The target was a putative cupin region from Bifidobacterium.

Target sequence: MDAIRMTSAHTALMEQFPIEKDAIERHSIIENPLVQNELVVLDAGQEIAEHASDQLVIVTLINGSIEFTVQDTVQYMHGGDVIYMVPGELHKVKAMEQSYMSLTKINAKAVDCLEDEEAEKEAKALEKEEADAGKCDGCGCGK

Starting binder, a 76-residue minibinder: SKLEPELFILVLQLTQHVNAIAALLMIIKDLKKNGADEKTIRKYRRAYRKVIKELIKTYKKFRKVLKKYEEEEAAQ

Folding the sequences together gives this model.
């Protein structure tokens, strides 16, 4: 493999996913019940309001600069930085400059469902016979 | 969520699984669009499912290590 010098891994991003003035744009890369991944494109000054997720959230800042607050701890991220929030941690984002970030969410409930594979096989046989076979209150195995 | 290096390495591994999943989904989409035979598409779907299983395995490790760390903090 030749040594590829990427003058900016973000040059193609700016051409394919240009920054929209005063906006946040989200581009879905992976969408399934276990894992979601999006490219989030933020103009400078844009904010994502404080919230928590019941999923593990991982953010990789591809390019730009963001103020990332987890609980009450403020962290300033630059390109290449990675942060994660476990389920229940409050977080918010402010783009200090035009920014591209990769946002990943992993569904703990779906993982727990698959963790109980043998019990799930028995439950599946029963679920097929019921009208609501795709729903499970303690386990979201209705995918 | 800046902690033990072991947790951070697991987060990076999860990121690599996600990258592989994204690449495999794009390959499968392109194969379908270009009319590739079902045997070829099935091969990549199997690879995709293998990476999903690895992601689940890595996530379970992450939870186990995180719980251990939280218990050590509570025991101070």
């Amino acid at each position: 493999m030749d040594a590829i010098r990427m003058t900016s891994a973000h040059t193609a991003l700016m051409e394919q996913f240009p920054i929209e003035k005063d906006a946040i744009e989200r581009h879905s890369i992976i969408e399934n019940p276990l894992v979601q991944n999006e490219l989030v494109v933020l103009d400078a000054g844009q904010e994502i309001a404080e919230h928590a997720s019941d999923q593990l959230v991982i953010v990789t800042l591809i390019n730009g600069s963001i103020e990332f607050t987890v609980q009450d701890t403020v962290q300033y991220m630059h390109g290449g930085d990675v942060i994660y929030m476990v389920p229940g941690e409050l977080h918010k984002v402010k783009a200090m400059e035009q920014s591209y970030m990769s946002l990943t969410k992993i569904n703990a409930k779906a993982v727990d469902c698959l963790e109980d594979e043998e019990a799930e096989k028995e439950a599946k046989a029963l679920e097929k016979e019921e009208a609501d076979a795709g729903k499970c209150d303690g386990c979201g195995c209705g995918k | 969520s800046k902690l033990e290096p072991e947790l951070f390495i697991l987060v990076l591994q999860l990121t690599q699984h996600v990258n592989a999943i994204a690449a495999l989904l794009m390959i499968i989409k392109d194969l379908k669009k270009n009319g590739a035979d079902e045997k070829t598409i099935r091969k990549y779907r199997r690879a995709y499912r293998k990476v999903i299983k690895e992601l689940i395995k890595t996530y379970k490790k992450f939870r186990k290590v995180l719980k251990k760390y939280e218990e050590e903090e509570a025991a101070q």

Every structure and every effect on binding described here was predicted by computation rather than measured.

The binder was first altered by two substitutions, valine 11 to methionine and leucine 12 to tryptophan, and its predicted grip loosened. On the first helix, Val11 had rested against the target's Ile58 and Tyr84, and Leu12 against its Val82. The larger side chains may have crowded this hydrophobic patch, but the variant could not be placed reliably. The starting sequence remained the working design.

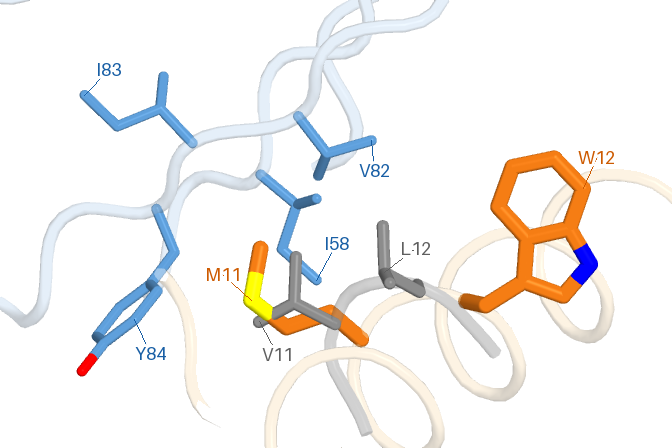
Valine 11 to methionine and leucine 12 to tryptophan near target Ile58, Val82 and Tyr84, with old side chains gray, new ones orange and target residues blue. Only one of the repeated predictions is pictured each time, with dashes for its possible hydrogen bonds; the description keeps to bonds found in a majority of the models.

In the phenylalanine 62 to isoleucine variant, predicted recognition was poorer than in the working design. Phe62, on the second helix, had lain against the target's Leu56, Tyr84 and Val86. No dependable binding arrangement emerged with isoleucine, which suggested that hydrophobicity alone could not replace the flat ring. Phenylalanine was retained.

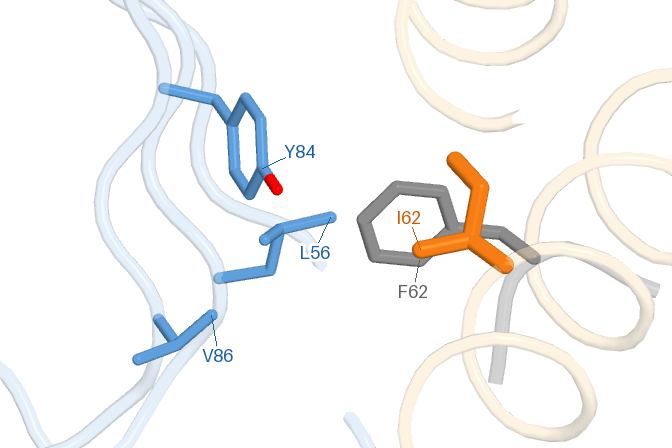
Phenylalanine 62 to isoleucine, with target Leu56, Tyr84 and Val86.

Changing alanine 22 to asparagine and phenylalanine 62 to arginine gave what was predicted to be a far poorer binder. Ala22 had contacted the target's Ile30, so both substitutions put polar groups at hydrophobic sites, where shedding water is costly. Either could have been responsible, and the variant's position was uncertain. Both were discarded.

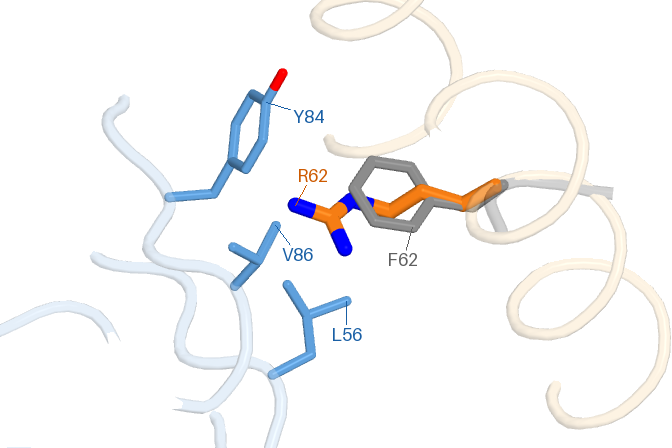
Phenylalanine 62 to arginine, overlaid on the earlier design's pose, with target Leu56, Tyr84 and Val86.

The next step changed alanine 22 to isoleucine, leaving the modelled grip about as it was. Isoleucine reached the target's Ile29 as well as Ile30, the binder shifted, and its Lys60 formed a salt bridge with target Glu115. The added contacts brought no evident benefit, and alanine stayed.

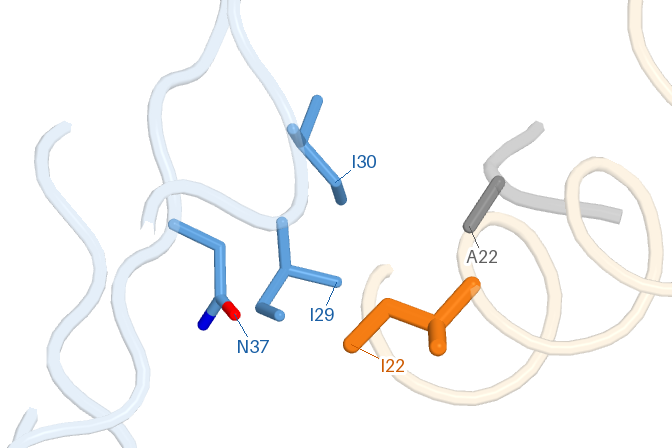
Alanine 22 to isoleucine, with target Ile29, Ile30 and Asn37.

With leucine 7 to tyrosine and phenylalanine 62 to tryptophan, computed recognition fell below that of the working design. Leu7 had only grazed the target's Tyr84, whereas Phe62 had sat firmly against it. Tryptophan may have been too bulky, although the tyrosine could also have contributed, and the model offered no trustworthy placement. Neither was kept.

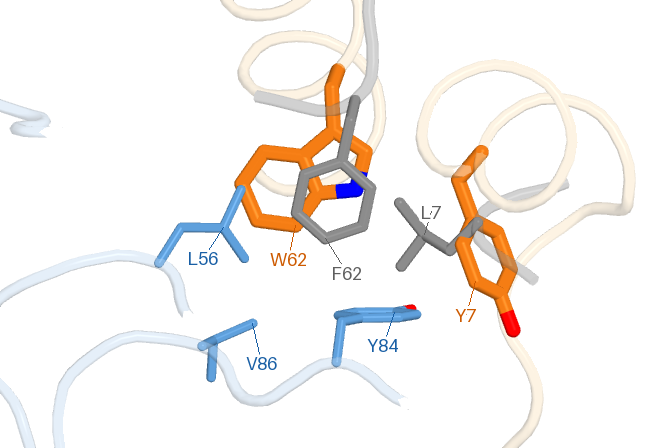
Phenylalanine 62 to tryptophan and leucine 7 to tyrosine, with target Leu56, Tyr84 and Val86.

Substituting lysine 60 to arginine yielded a binder predicted to be on par with the working design. Lysine had leaned on the target's Val111, while arginine only brushed Val111, Glu115 and Asp116. The positive charge was preserved without any firm new pairing, and lysine was left in place.

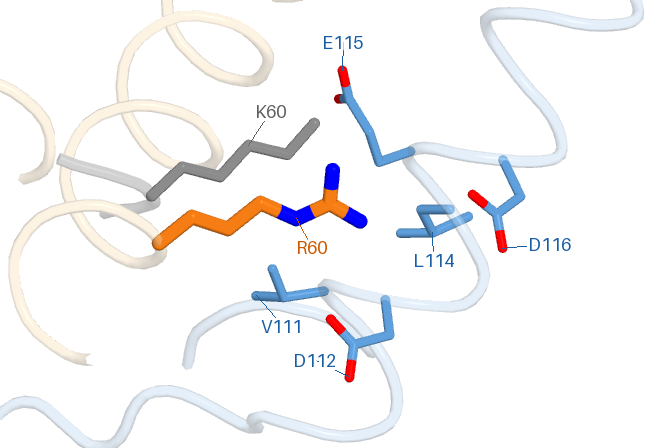
Lysine 60 to arginine, with target Val111, Glu115 and Asp116.

The binder was then altered by leucine 66 to tyrosine, and its predicted grip tightened. Leucine had contacted only the target's Val86, whereas tyrosine met both Val86 and Tyr84. The broader ring probably covered more of the patch already engaged by the binder's Phe62. This variant became the working design.

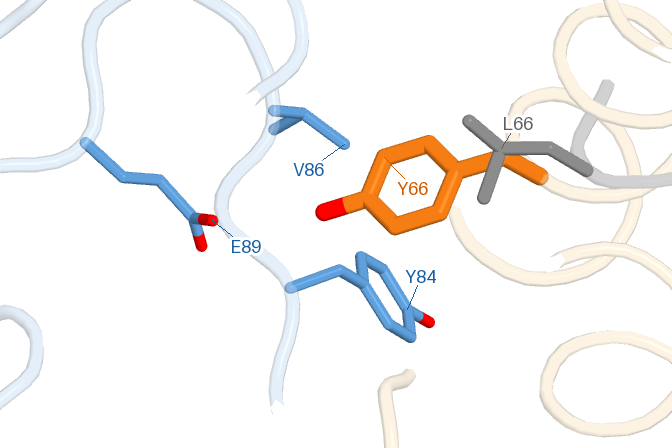
Leucine 66 to tyrosine, with target Tyr84, Val86 and Glu89.

In the variant combining lysine 32 to glutamine with isoleucine 52 to glutamine, predicted recognition improved over the working design. Neither residue at position 32 made lasting contact. Ile52 had been only lightly touching the target's Leu34, but Gln52 settled against it, plausibly through its methylene groups. The binder also moved, and its Tyr48 gained a hydrogen bond to target Asn32. The two substitutions could not be credited separately, and both were carried forward.

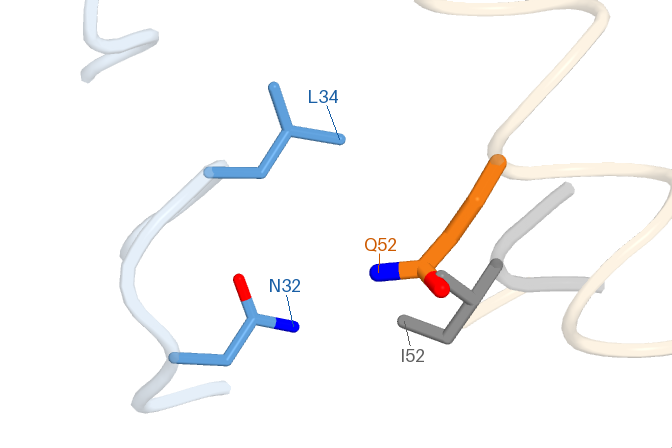
Isoleucine 52 to glutamine, with target Asn32 and Leu34.

Changing isoleucine 21 to phenylalanine produced a likely poorer binder, according to the prediction. Isoleucine had rested on the target's Ile30. The ring lay against Leu34 and Val35 instead, and the binder's Ile56 lost its own contact with Leu34. The rigid side chain seemed to disturb existing packing, and it was not adopted.

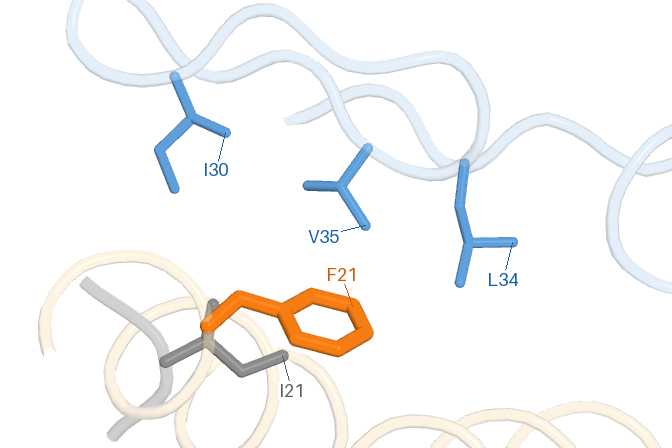
Isoleucine 21 to phenylalanine, with target Ile30, Leu34 and Val35.

The following step introduced isoleucine 21 to methionine and alanine 23 to aspartate, and the modelled grip tightened greatly. Methionine only skimmed the target's Ile30, Asn32 and Val35. Aspartate, replacing an alanine with no stable contact, hydrogen-bonded to the backbone of target Ala9. As the binder repositioned, its Met26 met Ala9, and its Phe8 and Leu12 regained contact with target Val82. A polar anchor and a more yielding side chain may together have seated the first helix better, though neither was tested alone. Both entered the working design.

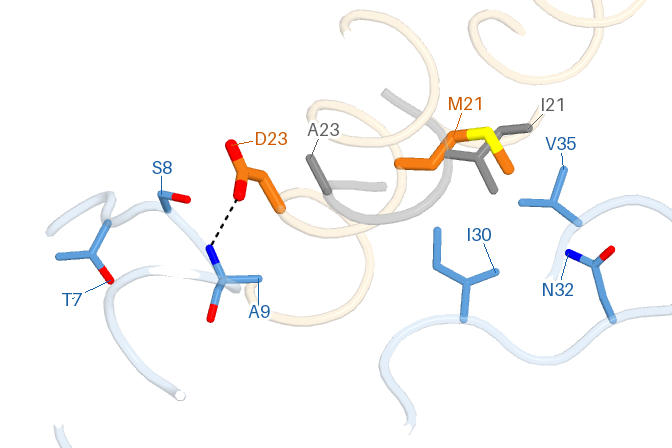
Isoleucine 21 to methionine and alanine 23 to aspartate, with target Ala9, Ile30, Asn32 and Val35.

With valine 18 to tryptophan and asparagine 19 to histidine, predicted recognition was far poorer than in the working design. Tryptophan kept valine's contacts with the target's Asn37 and Thr104, added Ile30 and Val35, and hydrogen-bonded to Thr104. Histidine lost asparagine's faint contact with target His10. However, the binder's Leu12, Ala22 and Asp23 lost their partners, as though the large ring had propped the helix away. The pair was dropped.

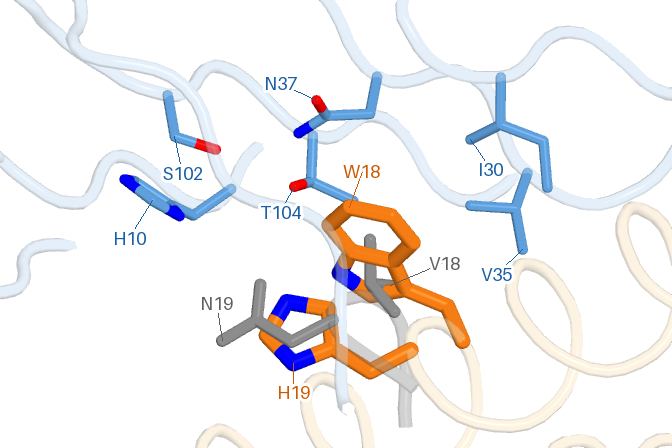
Valine 18 to tryptophan and asparagine 19 to histidine, with target His10, Ile30, Val35, Asn37 and Thr104.

Leucine 14 to alanine, together with leucine 25 to tyrosine, gave a binder expected to be weaker. Leu14 had bridged the target's Ile58 and Ile106, but alanine scarcely reached Ile58, presumably leaving a gap. Position 25 moved from target Ile30 to Ile29. The binder's Met26 and Ile56 found new partners, while its Ala22, Leu55 and Ile56 lost earlier ones. Both leucines were retained.

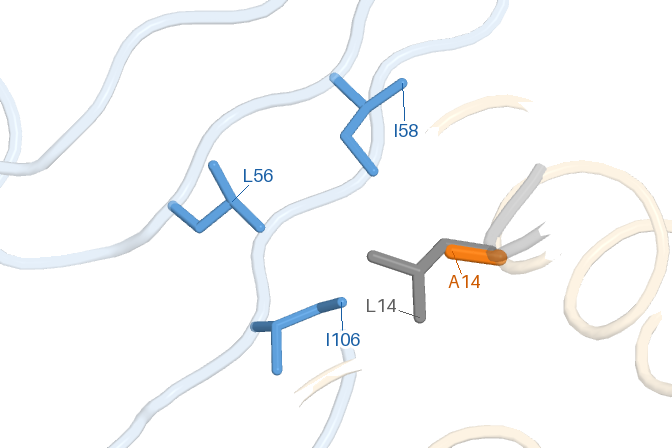
Leucine 14 to alanine, with target Leu56, Ile58 and Ile106.

The binder was next altered by arginine 46 to lysine and arginine 49 to leucine, and its predicted grip was essentially unchanged. Neither position on the second helix engaged the target consistently before or after, which probably explained the tolerance. The working design stayed as it was.

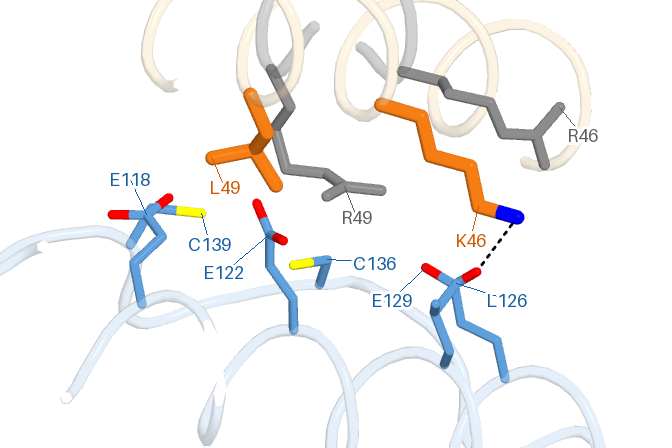
Arginine 49 to leucine and arginine 46 to lysine, with target Glu118, Glu122, Leu126 and Glu129.

In the variant with alanine 22 to tyrosine and methionine 26 to leucine, computed recognition was much poorer. Tyrosine exchanged the target's Ile30 for Ala9, Leu13 and Ile29, and leucine lost methionine's contact with Ala9. The binder's Ser1 gained contacts with target Tyr84 and Glu89, but Phe8, Asp23 and Leu25 lost theirs, suggesting a displaced first helix. Neither substitution was kept.

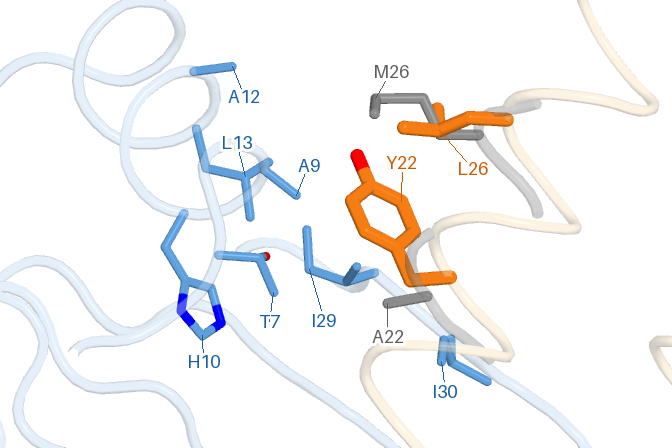
Alanine 22 to tyrosine and methionine 26 to leucine, with target Ala9, Leu13, Ile29 and Ile30.

Pairing alanine 22 to tyrosine with lysine 53 to phenylalanine also gave a binder predicted to be far poorer. Tyrosine lay against the target's Leu13 and Ile29, and position 53, previously unengaged, reached target Ala119 and Ala123. The binder shifted, gaining contacts at its amino terminus but losing those of Phe8, Asp23 and Met26. The recurring losses pointed to Tyr22 as the likely cause, although it was never tested alone. This pair was set aside.

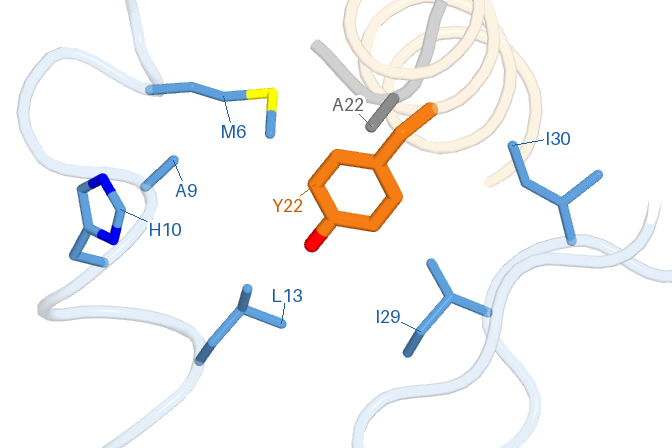
Alanine 22 to tyrosine, with target Ala9, Leu13, Ile29 and Ile30.

A further step changed arginine 42 to serine and lysine 53 to glutamate, leaving the modelled grip much the same. Neither position held a persistent target contact in either form. The charge changes appeared to be tolerated, as did the loss of contact between the binder's Ile56 and target Leu114. The substitutions were not carried forward.

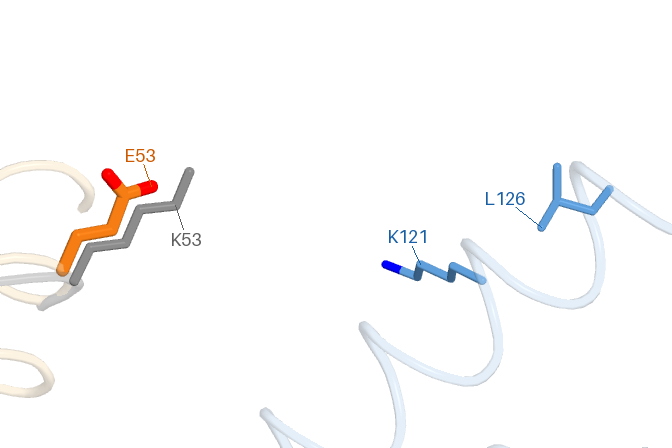
Lysine 53 to glutamate, with target Lys121 and Leu126.

The best design overall therefore carried Met21, Asp23, Gln32, Gln52 and Tyr66. It was predicted to bind far better than the starting design, through a confidently modelled interface.

Final sequence: SKLEPELFILVLQLTQHVNAMADLLMIIKDLQKNGADEKTIRKYRRAYRKVQKELIKTYKKFRKVYKKYEEEEAAQ

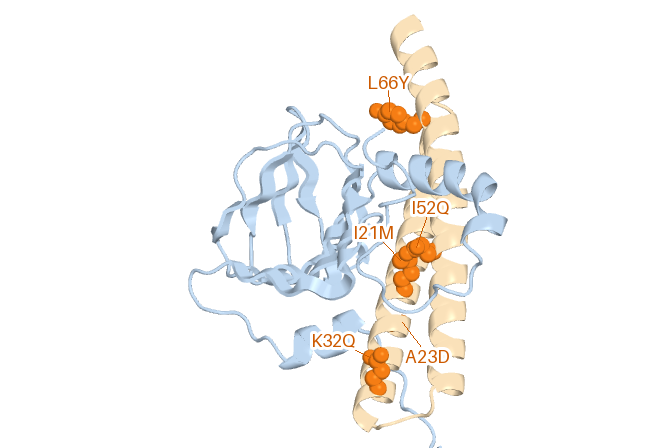
The whole final complex, with the target pale blue, the binder pale orange and side chains differing from the start as orange spheres.

The predictions favored two helices laid closely against a largely hydrophobic surface. On the first, the binder's Phe8, Val11, Leu12 and Leu14 covered the target's Val82, Ile58, Tyr84 and Ile106. Compact Val18 met target Asn37 and Thr104, while Ala22 and Leu25 met Ile30. Flexible Met21 was favored in combination with Asp23, which joined Met26 in holding target Ala9.

On the second helix, the predictions favored aromatic rings at binder positions 62 and 66, with phenylalanine against the target's Leu56, Tyr84 and Val86, and tyrosine against Val86. The binder's Tyr59 spanned target Leu56, Ile106, Ala108 and Val111, and its Gln52, Leu55 and Ile56 surrounded Leu34. Tyr48 hydrogen-bonded to target Asn32, and the positive Lys60 and Arg63 paired with target Glu115 and Asp112. Binder positions 42, 46 and 49 appeared permissive.

The predictions disfavored replacing the binder's Phe62 or placing a ring at position 21. Paired substitutions also cautioned against shrinking Leu14, enlarging positions 11 and 12, or introducing large aromatics at 18 and 22, where new local contacts came with the loss of others along the helix.